Biochemist: Which surface of the target does this nanobody cover? The target is L-rhamnose mutarotase from Pseudomonadota, possibly just one domain of it.

Target sequence: MPRRYYALDLRDDDAAIAEYERLHQPGNVWPEIAATIHASGIEEMEIFRTGNRLVMVVQVPDDYDVPIKRQVDDPMTHAWEALMDRYQQRLPWAETGQKWVPMARIFSLAETLSAGLSGKKT

Starting nanobody: QVQLVEYGGGSVQAGGYLRLSCVASGSLSDFDYTGWYRQAPGKERELVASISRRGSTWYADSVKGRFTISRDNAKNTVYLQMNSLKPEDTAVYYCAAVEYFPFGWDYWGQGTQVTVSS

In silico complex, binder last:
């Protein structure tokens, strides 16, 4: 099952970072949010932080297409997004309107080993 | 690229009413949510009402029972009926639309001023 990686920042403010992390703890995230994410076809989602930089790792089916119309119908998800906006900061290279920016894979050991090392002459 | 344009702002006395409209340049069926935010001077922007793709609604506690959001997909328009207006409702009101939850693409109008006199 493929993984997709996204980046976003938090405001560089210790209180904002702490509150964002608190809101994402298992007892604090709104149940409607977790349910809606799972119902949208996302199989797993994790968010990692270093400083004010976030990396979100998402596990989805091979045919998952986020731009295609989804059956997202719980309006609590919009209220959650509005709450998150208080703490989030767009990346400088994000397109207008874009929050989570997709990350390109620039290295894969498995692909490197498959493509090259069998042909090396010593 | 989607454009949103707000109409219907203005000045009213406390207890009055206004109806805002937001016209989209594209199909509203492309958005997971469309909603209204407001921002008073010196305050953070806050979501006041939202309507989902399938028509489910949400309201902030401060406007529940007074504001009603609705949508006309044939006209690509979202409305905010604001009744029993109070001076604390004075703000710039913005229409916004969100695609691709949970990844978050949003589009915003330019805003329309609502002023409520006591």
């Amino acid at each position: 099952m493929p993984r997709r990686y996204y980046a976003l920042d938090l405001r560089d403010d210790d209180a904002a970072i702490a509150e964002y992390e608190r809101l994402h703890q298992p007892g604090n995230v709104w149940p409607e949010i977790a349910a809606t994410i799972h119902a949208s076809g996302i199989e797993e989602m994790e968010i990692f932080r270093t400083g004010n930089r976030l990396v979100m790792v998402v596990q989805v089916p091979d045919d998952y297409d986020v731009p295609i119309k989804r059956q997202v119908d719980d309006p609590m998800t919009h209220a959650w997004e509005a709450l998150m906006d208080r703490y989030q900061q767009r990346l400088p290279w994000a397109e207008t309107g874009q929050k989570w920016v997709p990350m390109a894979r620039i290295f894969s050991l498995a692909e490197t080993l498959s493509a090259g090392l069998s042909g090396k002459k010593t | 690229q989607v454009q949103l344009v707000e109409y219907g702002g203005g000045s009213v006395q406390a207890g009055g009413y206004l109806r805002l409209s937001c016209v989209a340049s594209g199909s509203l069926s492309d958005f997971d949510y469309t909603g209204w935010y407001r921002q008073a001077p010196g305050k953070e922007r806050e979501l006041v009402a939202s309507i989902s793709r399938r028509g489910s609604t949400w309201y902030a506690d401060s406007v529940k029972g007074r504001f009603t959001i609705s949508r006309d997909n044939a006209k690509n328009t979202v409305y905010l009926q604001m009744n029993s207006l109070k001076p604390e409702d004075t703000a710039v009101y913005y229409c916004a639309a969100v695609e691709y939850f949970p990844f978050g693409w949003d589009y915003w109008g330019q805003g329309t001023q609502v002023t409520v006199s006591s």

Structural biologist: It covers a helix, the loop leading into it, a nearby hydrophobic patch and a second loop. All structures and binding outcomes here are predicted, not measured. Numbering runs sequentially along each chain, without an antibody scheme.

The binder's CDR1, CDR2 and framework meet the target from D73 to A82. CDR3 reaches the hydrophobic patch around target Y6, I42, M56 and V58, then pairs its backbone with the target loop from G97 to W100.

Biochemist: The first candidate has S56W and P102Y. In CDR2, S56 hydrogen-bonds to target D73 and touches P75; in CDR3, P102 rests on target I37, I42 and M45. Does binding improve?

Structural biologist: No, predicted binding declines sharply, and no reliable complex emerges. Both mutations put large rings where small residues sat, so crowding is plausible at either site.

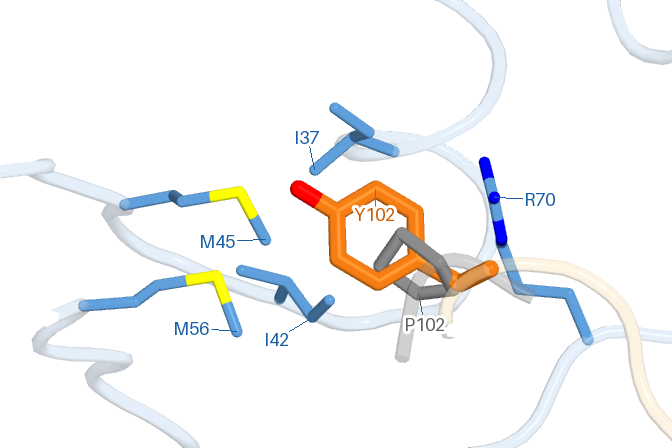
P102Y near target I37, I42 and M45, with the old side chain gray, the new one orange and target residues blue. Throughout, dashed lines are the polar contacts of just the one model drawn; the description keeps to bonds found in a majority of the models.

Biochemist: In CDR1, Y33 lies against target D74, P75, T77 and H78, hydrogen-bonding to T77 and the D74 backbone. Does Y33F make the binder stick better?

Structural biologist: Yes, predicted binding improves greatly, making this the best design so far. The ring keeps its neighbors and adds target V72 and D73, while binder E44 gains a salt bridge to target R11. A buried hydroxyl must give up water, and this one's hydrogen bonds may not repay that cost.

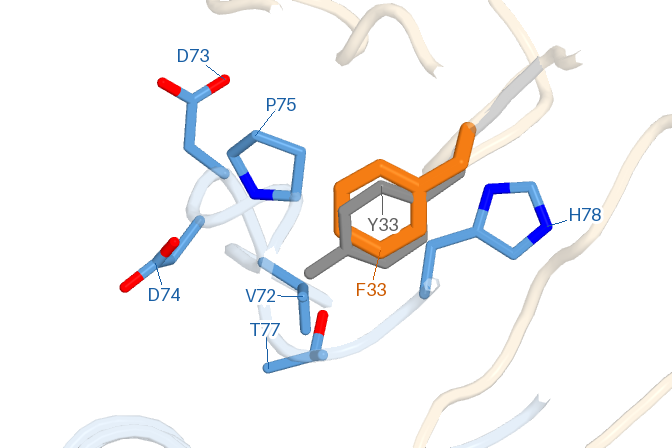
Y33F beside target V72 through P75, T77 and H78.

Biochemist: W58 in CDR2 covers target P75 and A79. F103 in CDR3 sits on target Y6, M56 and V58, its backbone bonded to W100. True or false: W58L with F103L boosts affinity.

Structural biologist: False; predicted affinity drops steeply. L58 keeps only P75. L103 shifts toward target I42 and Y64, losing M56, V58 and the backbone bond, and binder G104 loses its bond to target K99. Leucine may fill the patch too poorly to anchor CDR3, though W58L could contribute.

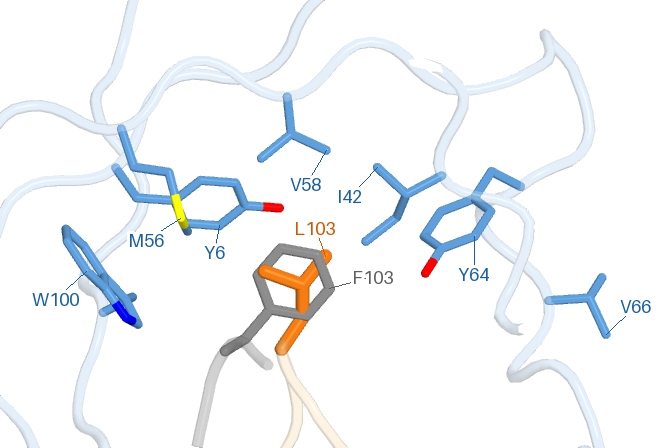
F103L among target Y6, I42, M56, V58 and W100.

Biochemist: R54 in CDR2 hydrogen-bonds to target Q71 and, through its backbone, to D73. V98 in CDR3 touches target H78. How would a version with R54S and V98Y compare?

Structural biologist: It has higher predicted affinity and becomes the best design so far. S54 trades the Q71 bond for another to D73, while Y98 reaches target E81, lying against it and hydrogen-bonding to it. Both hydroxyls suit acidic partners, so either mutation could be responsible.

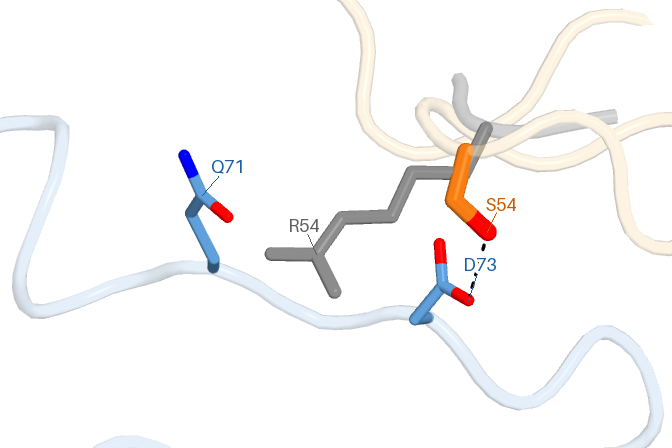
R54S beside target Q71 and D73.

Biochemist: S50 in CDR2 hydrogen-bonds to target H78, and W105 in CDR3 lies along target E95, G97 and Q98. True or false: S50N with W105N outperforms the best design so far.

Structural biologist: False, it is predicted to underperform badly, with no dependable docking. Asparagine might be too long beside H78, or too small to replace tryptophan's broad face.

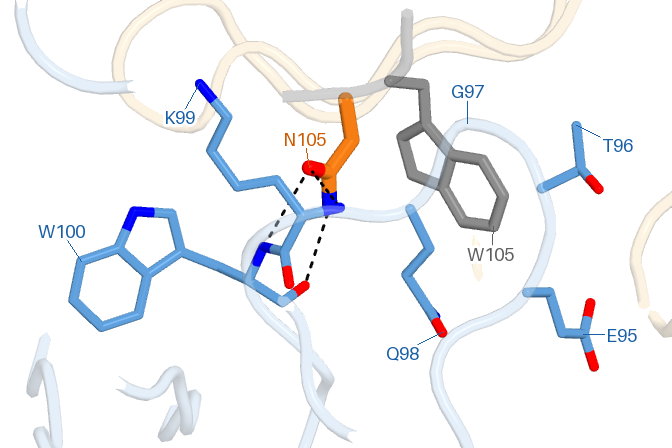
W105N beside the target loop from E95 to W100.

Biochemist: Binder S52, in CDR2, hydrogen-bonds to both the side chain and backbone of target D73, and binder Y98 holds E81. True or false: S52N with Y98T changes binding very little.

Structural biologist: False; predicted binding deteriorates severely, and the binder finds no convincing placement. Threonine probably cannot reach E81, and asparagine may not reproduce serine's close fit to D73.

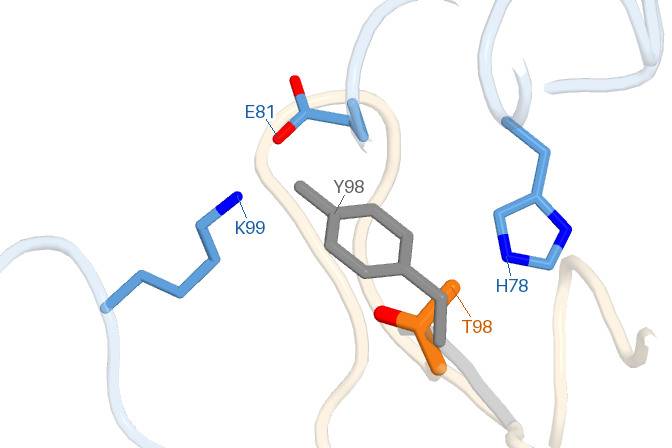
Y98T, laid onto the earlier design's pose, near target H78, E81 and K99.

Biochemist: Next are S50P and R53S in CDR2. S50 bonds to target H78, whereas R53 only brushes target Q71 and D73. Has binding improved?

Structural biologist: No, it is predicted to fall a long way. P50 touches H78 without the hydrogen bond, S53 has no steady partner, and binder S52 and S54 lose some hold on D73. Proline may distort the strand leading into CDR2, although its effect isn't isolated.

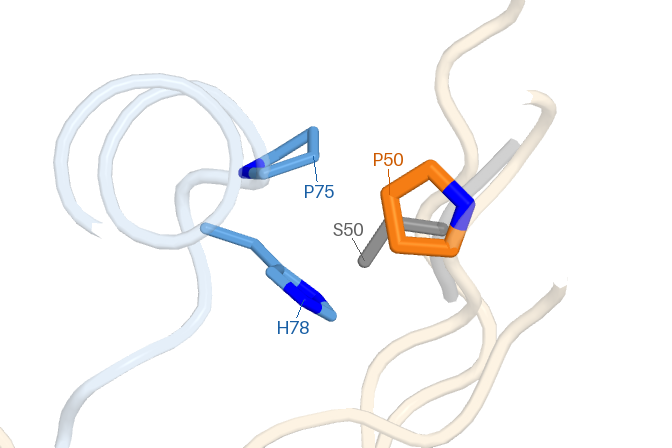
S50P beside target P75 and H78.

Biochemist: With S52 bonded to target D73 and R53 at the fringe, do S52Y and R53Y make the binder stick better?

Structural biologist: No, they make predicted binding much worse. Y52 gives up the D73 bonds for one to the target P75 backbone, and Y53 leans on target R70. Binder F33 loses V72, D74 and P75, suggesting that the added bulk displaces an existing anchor.

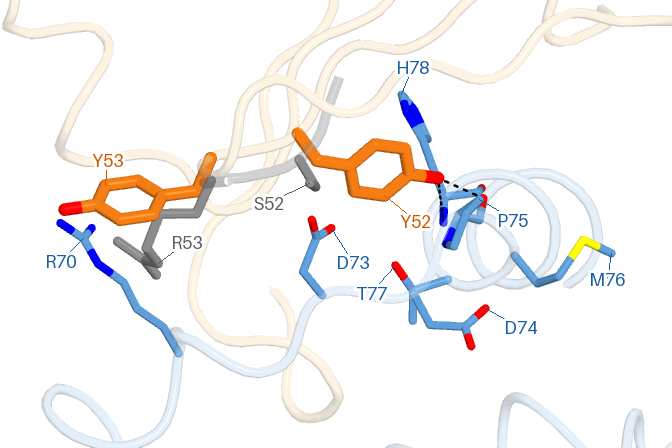
S52Y and R53Y near target R70 and D73 through H78.

Biochemist: W58 covers target P75, M76 and A79. D106 in CDR3 forms a salt bridge with target R90, sits near the like-charged D85 and bonds to G97 backbone to backbone. True or false: W58S with D106E raises affinity.

Structural biologist: False; computed affinity falls heavily, with no trustworthy complex. Serine removes a broad ring and glutamate might bring its charge nearer D85, but the cause is unresolved.

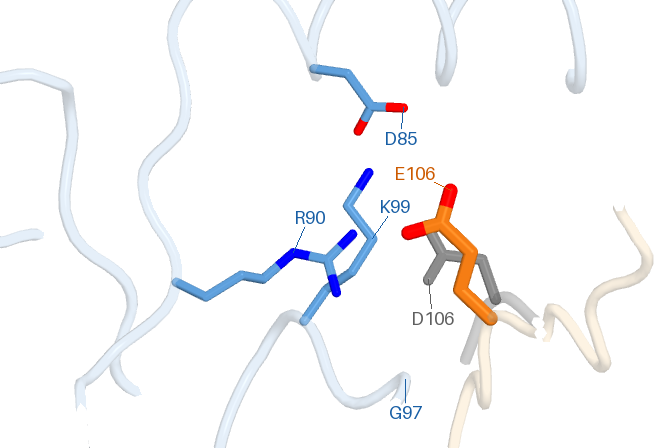
D106E, laid onto the earlier design's pose, near target D85, R90, G97 and K99.

Biochemist: Binder F33 nestles between target V72 and H78, and binder Y98 reaches E81. Imagine F33V with Y98G. How does affinity compare?

Structural biologist: It is predicted to be far lower, and the docking becomes unreliable. Removing both rings probably leaves too little surface against the target's helix and the preceding loop.

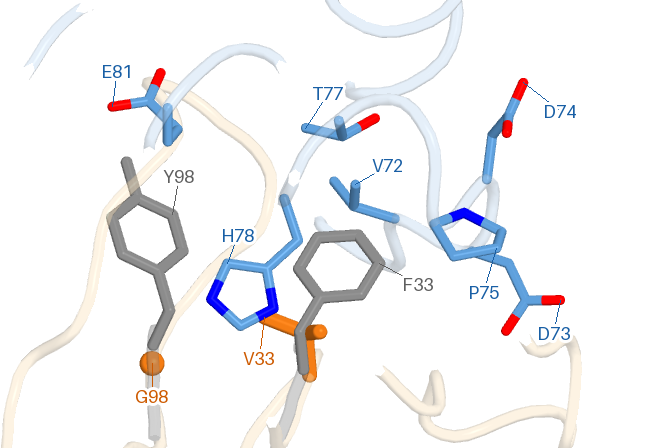
F33V and Y98G, laid onto the earlier design's pose, near target V72, H78 and E81.

Biochemist: F101 in CDR3 touches target T36, I37, V72, T77 and E81. True or false: F101T outperforms the best design so far.

Structural biologist: False, the two are predicted to tie, and the mutation isn't kept. T101 merely grazes target R70, but binder Y100 picks up V72, and binder Y98 adds H78 and K99. Neighboring rings seem able to compensate, so a well-connected residue can still be replaceable.

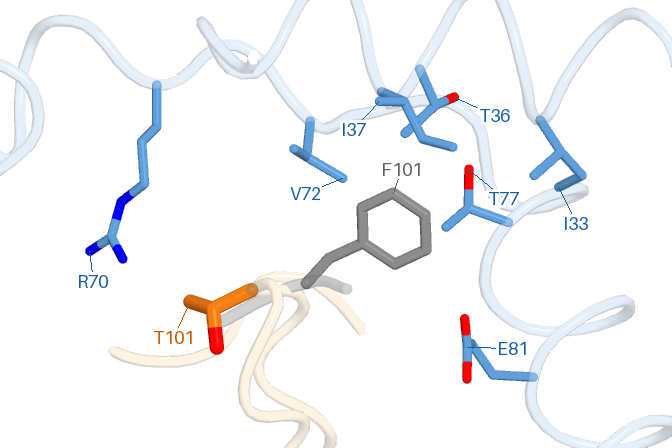
F101T near target T36, I37, R70, V72, T77 and E81.

Biochemist: Back to binder F33, against target V72 through P75, T77 and H78, and binder Y98, bonded to E81. True or false: F33Y with Y98Q changes little.

Structural biologist: False; predicted binding deteriorates. Y33 retains only T77 and H78, and binder Q98 touches E81 without a hydrogen bond. That fits the earlier preference for phenylalanine at 33, though both mutations may cost something.

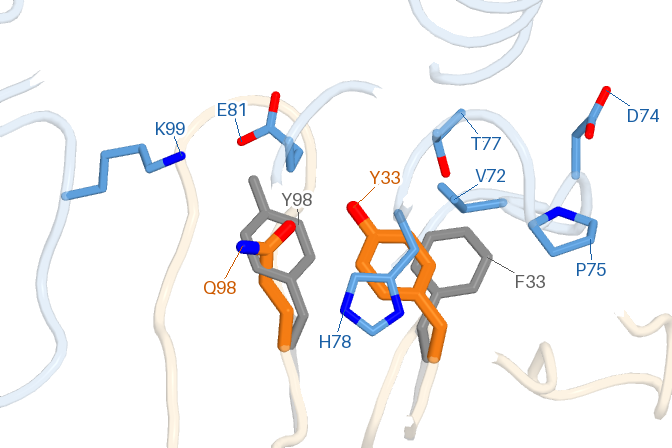
F33Y and Y98Q near target V72, P75, T77, H78 and E81.

Biochemist: T57 in CDR2 just skims target P75, while D106 sits between target R90 and D85 and bonds to G97. Do T57A and D106L improve binding?

Structural biologist: No, predicted binding is on a par, and neither is carried forward. A57 stays marginal, and L106 keeps the backbone bond to G97. Losing the attraction to R90 may be offset by losing the repulsion from D85.

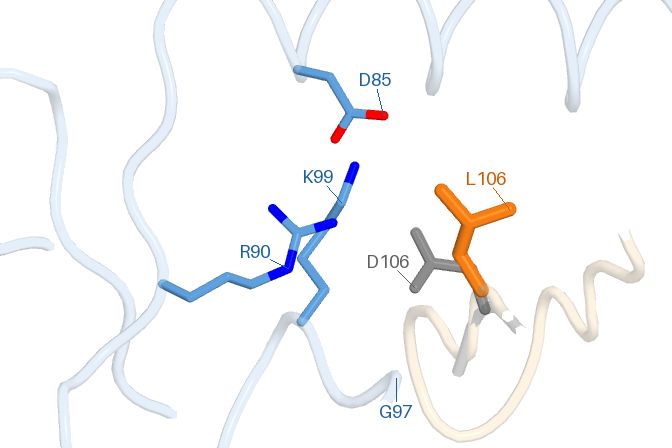
D106L near target D85, R90, G97 and K99.

Biochemist: G35 in CDR1 makes only glancing contact with target H78. Does G35L help the binder stick?

Structural biologist: No, it makes predicted binding far worse. L35 does press against H78, but framework residue L47 loses target A79. The space above glycine is probably needed to seat the helix, so filling it may push the partners apart.

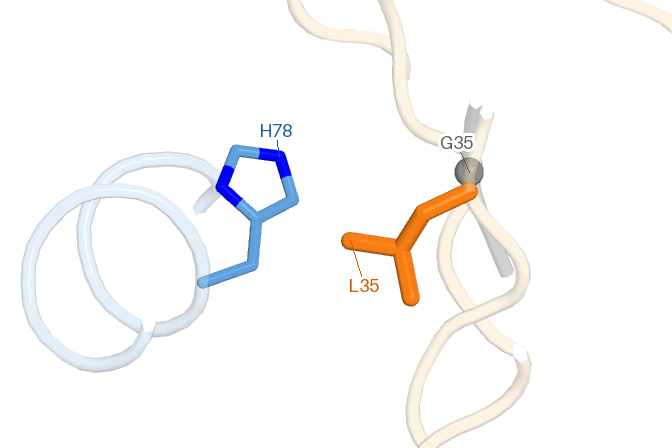
G35L beside target H78.

Biochemist: W58 lies over target P75, M76 and A79, and binder Y100, in CDR3, lightly brushes target R4, Y64, D65 and R70. True or false: W58G with Y100H boosts affinity.

Structural biologist: False; predicted affinity stays level, and the best design so far stands. G58 scarcely meets P75, and H100 has no stable contact. The ring at 58 appears dispensable here, which casts suspicion on F103L and D106E in the earlier pairs without proving either harmful.

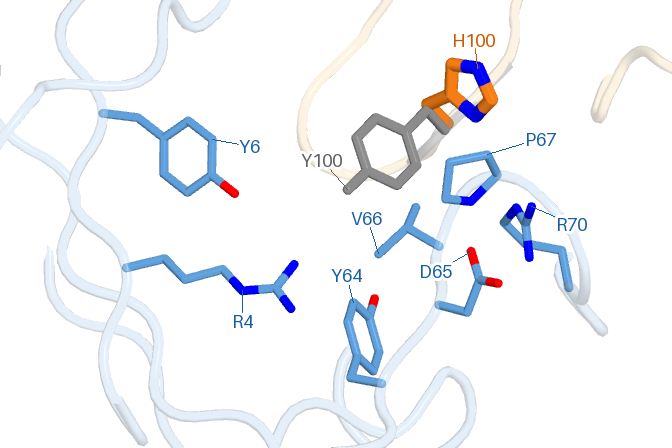
Y100H near target R4, Y64, D65 and R70.

Biochemist: D32 in CDR1 rests against target V72. How would a version differing only by D32S compare?

Structural biologist: It has lower predicted affinity. S32 hardly reaches V72, while binder F101 gains target I33. Aspartate may help shape CDR1 or complement the nearby target R70, but the contacts don't settle it.

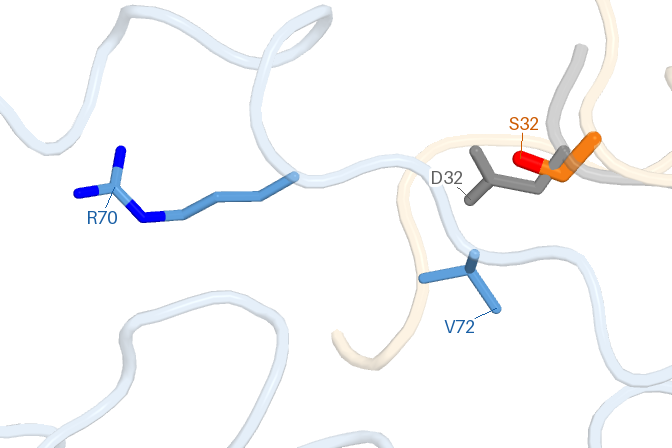
D32S near target R70 and V72.

Biochemist: Binder Y98 bonds to target E81, and D106 pairs with target R90 and G97. True or false: Y98H with D106N outperforms the best design so far.

Structural biologist: False, it is expected to underperform by a wide margin. H98 bonds to target H78 instead of E81, and N106 keeps only the G97 backbone bond. Since the candidate with leucine at 106 tolerates losing the charge, Y98H is the likelier cause.

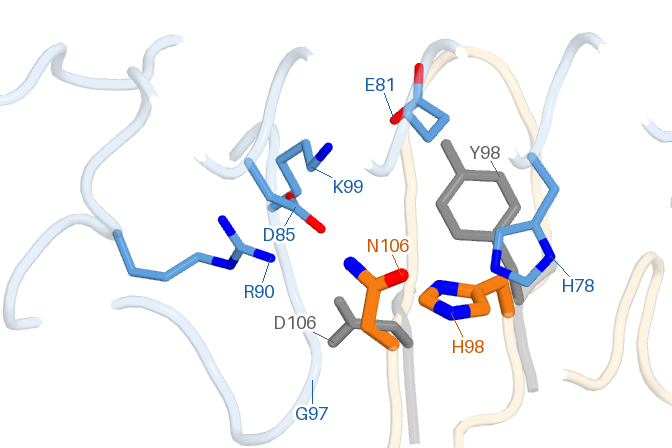
D106N and Y98H near target H78, E81, D85, R90 and G97.

Biochemist: G104 in CDR3 pairs its backbone with target K99, and binder Y98 again starts on E81. True or false: Y98V with G104S changes binding very little.

Structural biologist: False; modelled binding weakens. V98 returns to H78, while S104 keeps the K99 pairing and takes over a hydrogen bond to E81. Binder Y100 moves onto target V72, T77 and E81 as F101 leaves T36, I37 and T77. The serine apparently cannot replace tyrosine's ring, or brings a cost of its own.

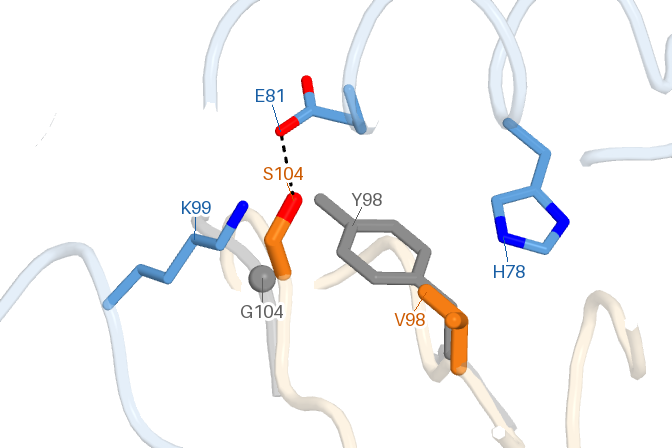
G104S and Y98V near target H78, E81 and K99.

Biochemist: F103 touches target Y6, M56, V58 and Y64, with a backbone bond to W100. W105 lies along target E95, G97 and Q98. Do F103W and W105Y improve binding?

Structural biologist: Yes, predicted binding improves, and both are kept. W103 retains the backbone bond and extends its packing to target I42, M45 and W100. Y105 adds hydrogen bonds to target E95 and Q98. Binder Y100 and F101 rearrange much as in the previous candidate, so that shift alone is unlikely to explain the gain. A fuller hydrophobic patch, a better polar match or both probably do.

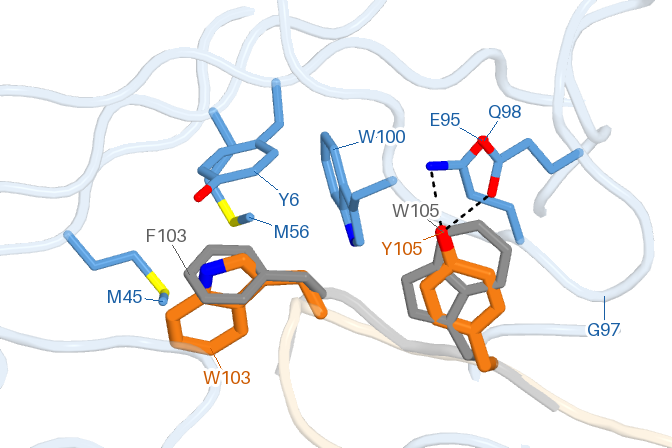
F103W and W105Y near target Y6, M45, M56, E95, Q98 and W100.

Biochemist: Which design comes out best overall?

Structural biologist: That last one, carrying Y33F, R54S, V98Y, F103W and W105Y. It is predicted to bind far better than the start, with a confidently modelled interface.

Final sequence: QVQLVEYGGGSVQAGGYLRLSCVASGSLSDFDFTGWYRQAPGKERELVASISRSGSTWYADSVKGRFTISRDNAKNTVYLQMNSLKPEDTAVYYCAAYEYFPWGYDYWGQGTQVTVSS

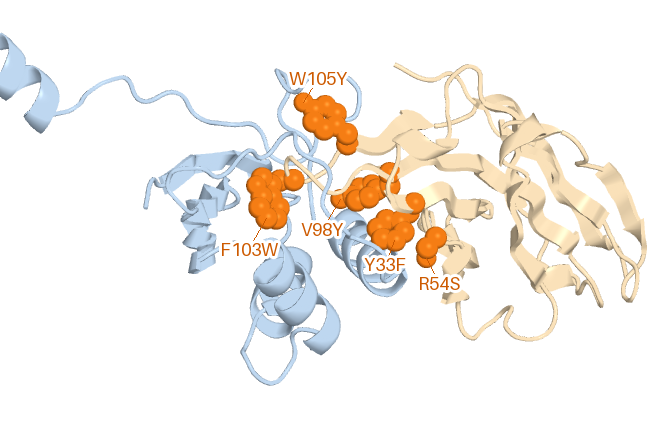
The final complex, with the target pale blue, the binder pale orange and side chains that differ from the start as orange spheres.

Biochemist: So what does this target want from a binder?

Structural biologist: The predictions favor aromatic anchors matched to their surroundings: phenylalanine at binder position 33 against the start of the helix, tyrosine at 98 reaching target E81, tryptophan at 103 in the hydrophobic patch and tyrosine at 105 beside target E95 and Q98. Only the preference at 33 rests on a lone mutation.

They also favor serines at 52, 54 and 56 around target D73, serine at 50 and glycine at 35 beside target H78, aspartate at 32, and a CDR3 backbone paired with target G97, K99 and W100. Binder positions 57, 58, 100, 101 and 106 tolerate some substitutions. The things to avoid are added bulk around D73 and H78, smaller side chains at the aromatic anchors, and trusting a new contact that displaces existing ones.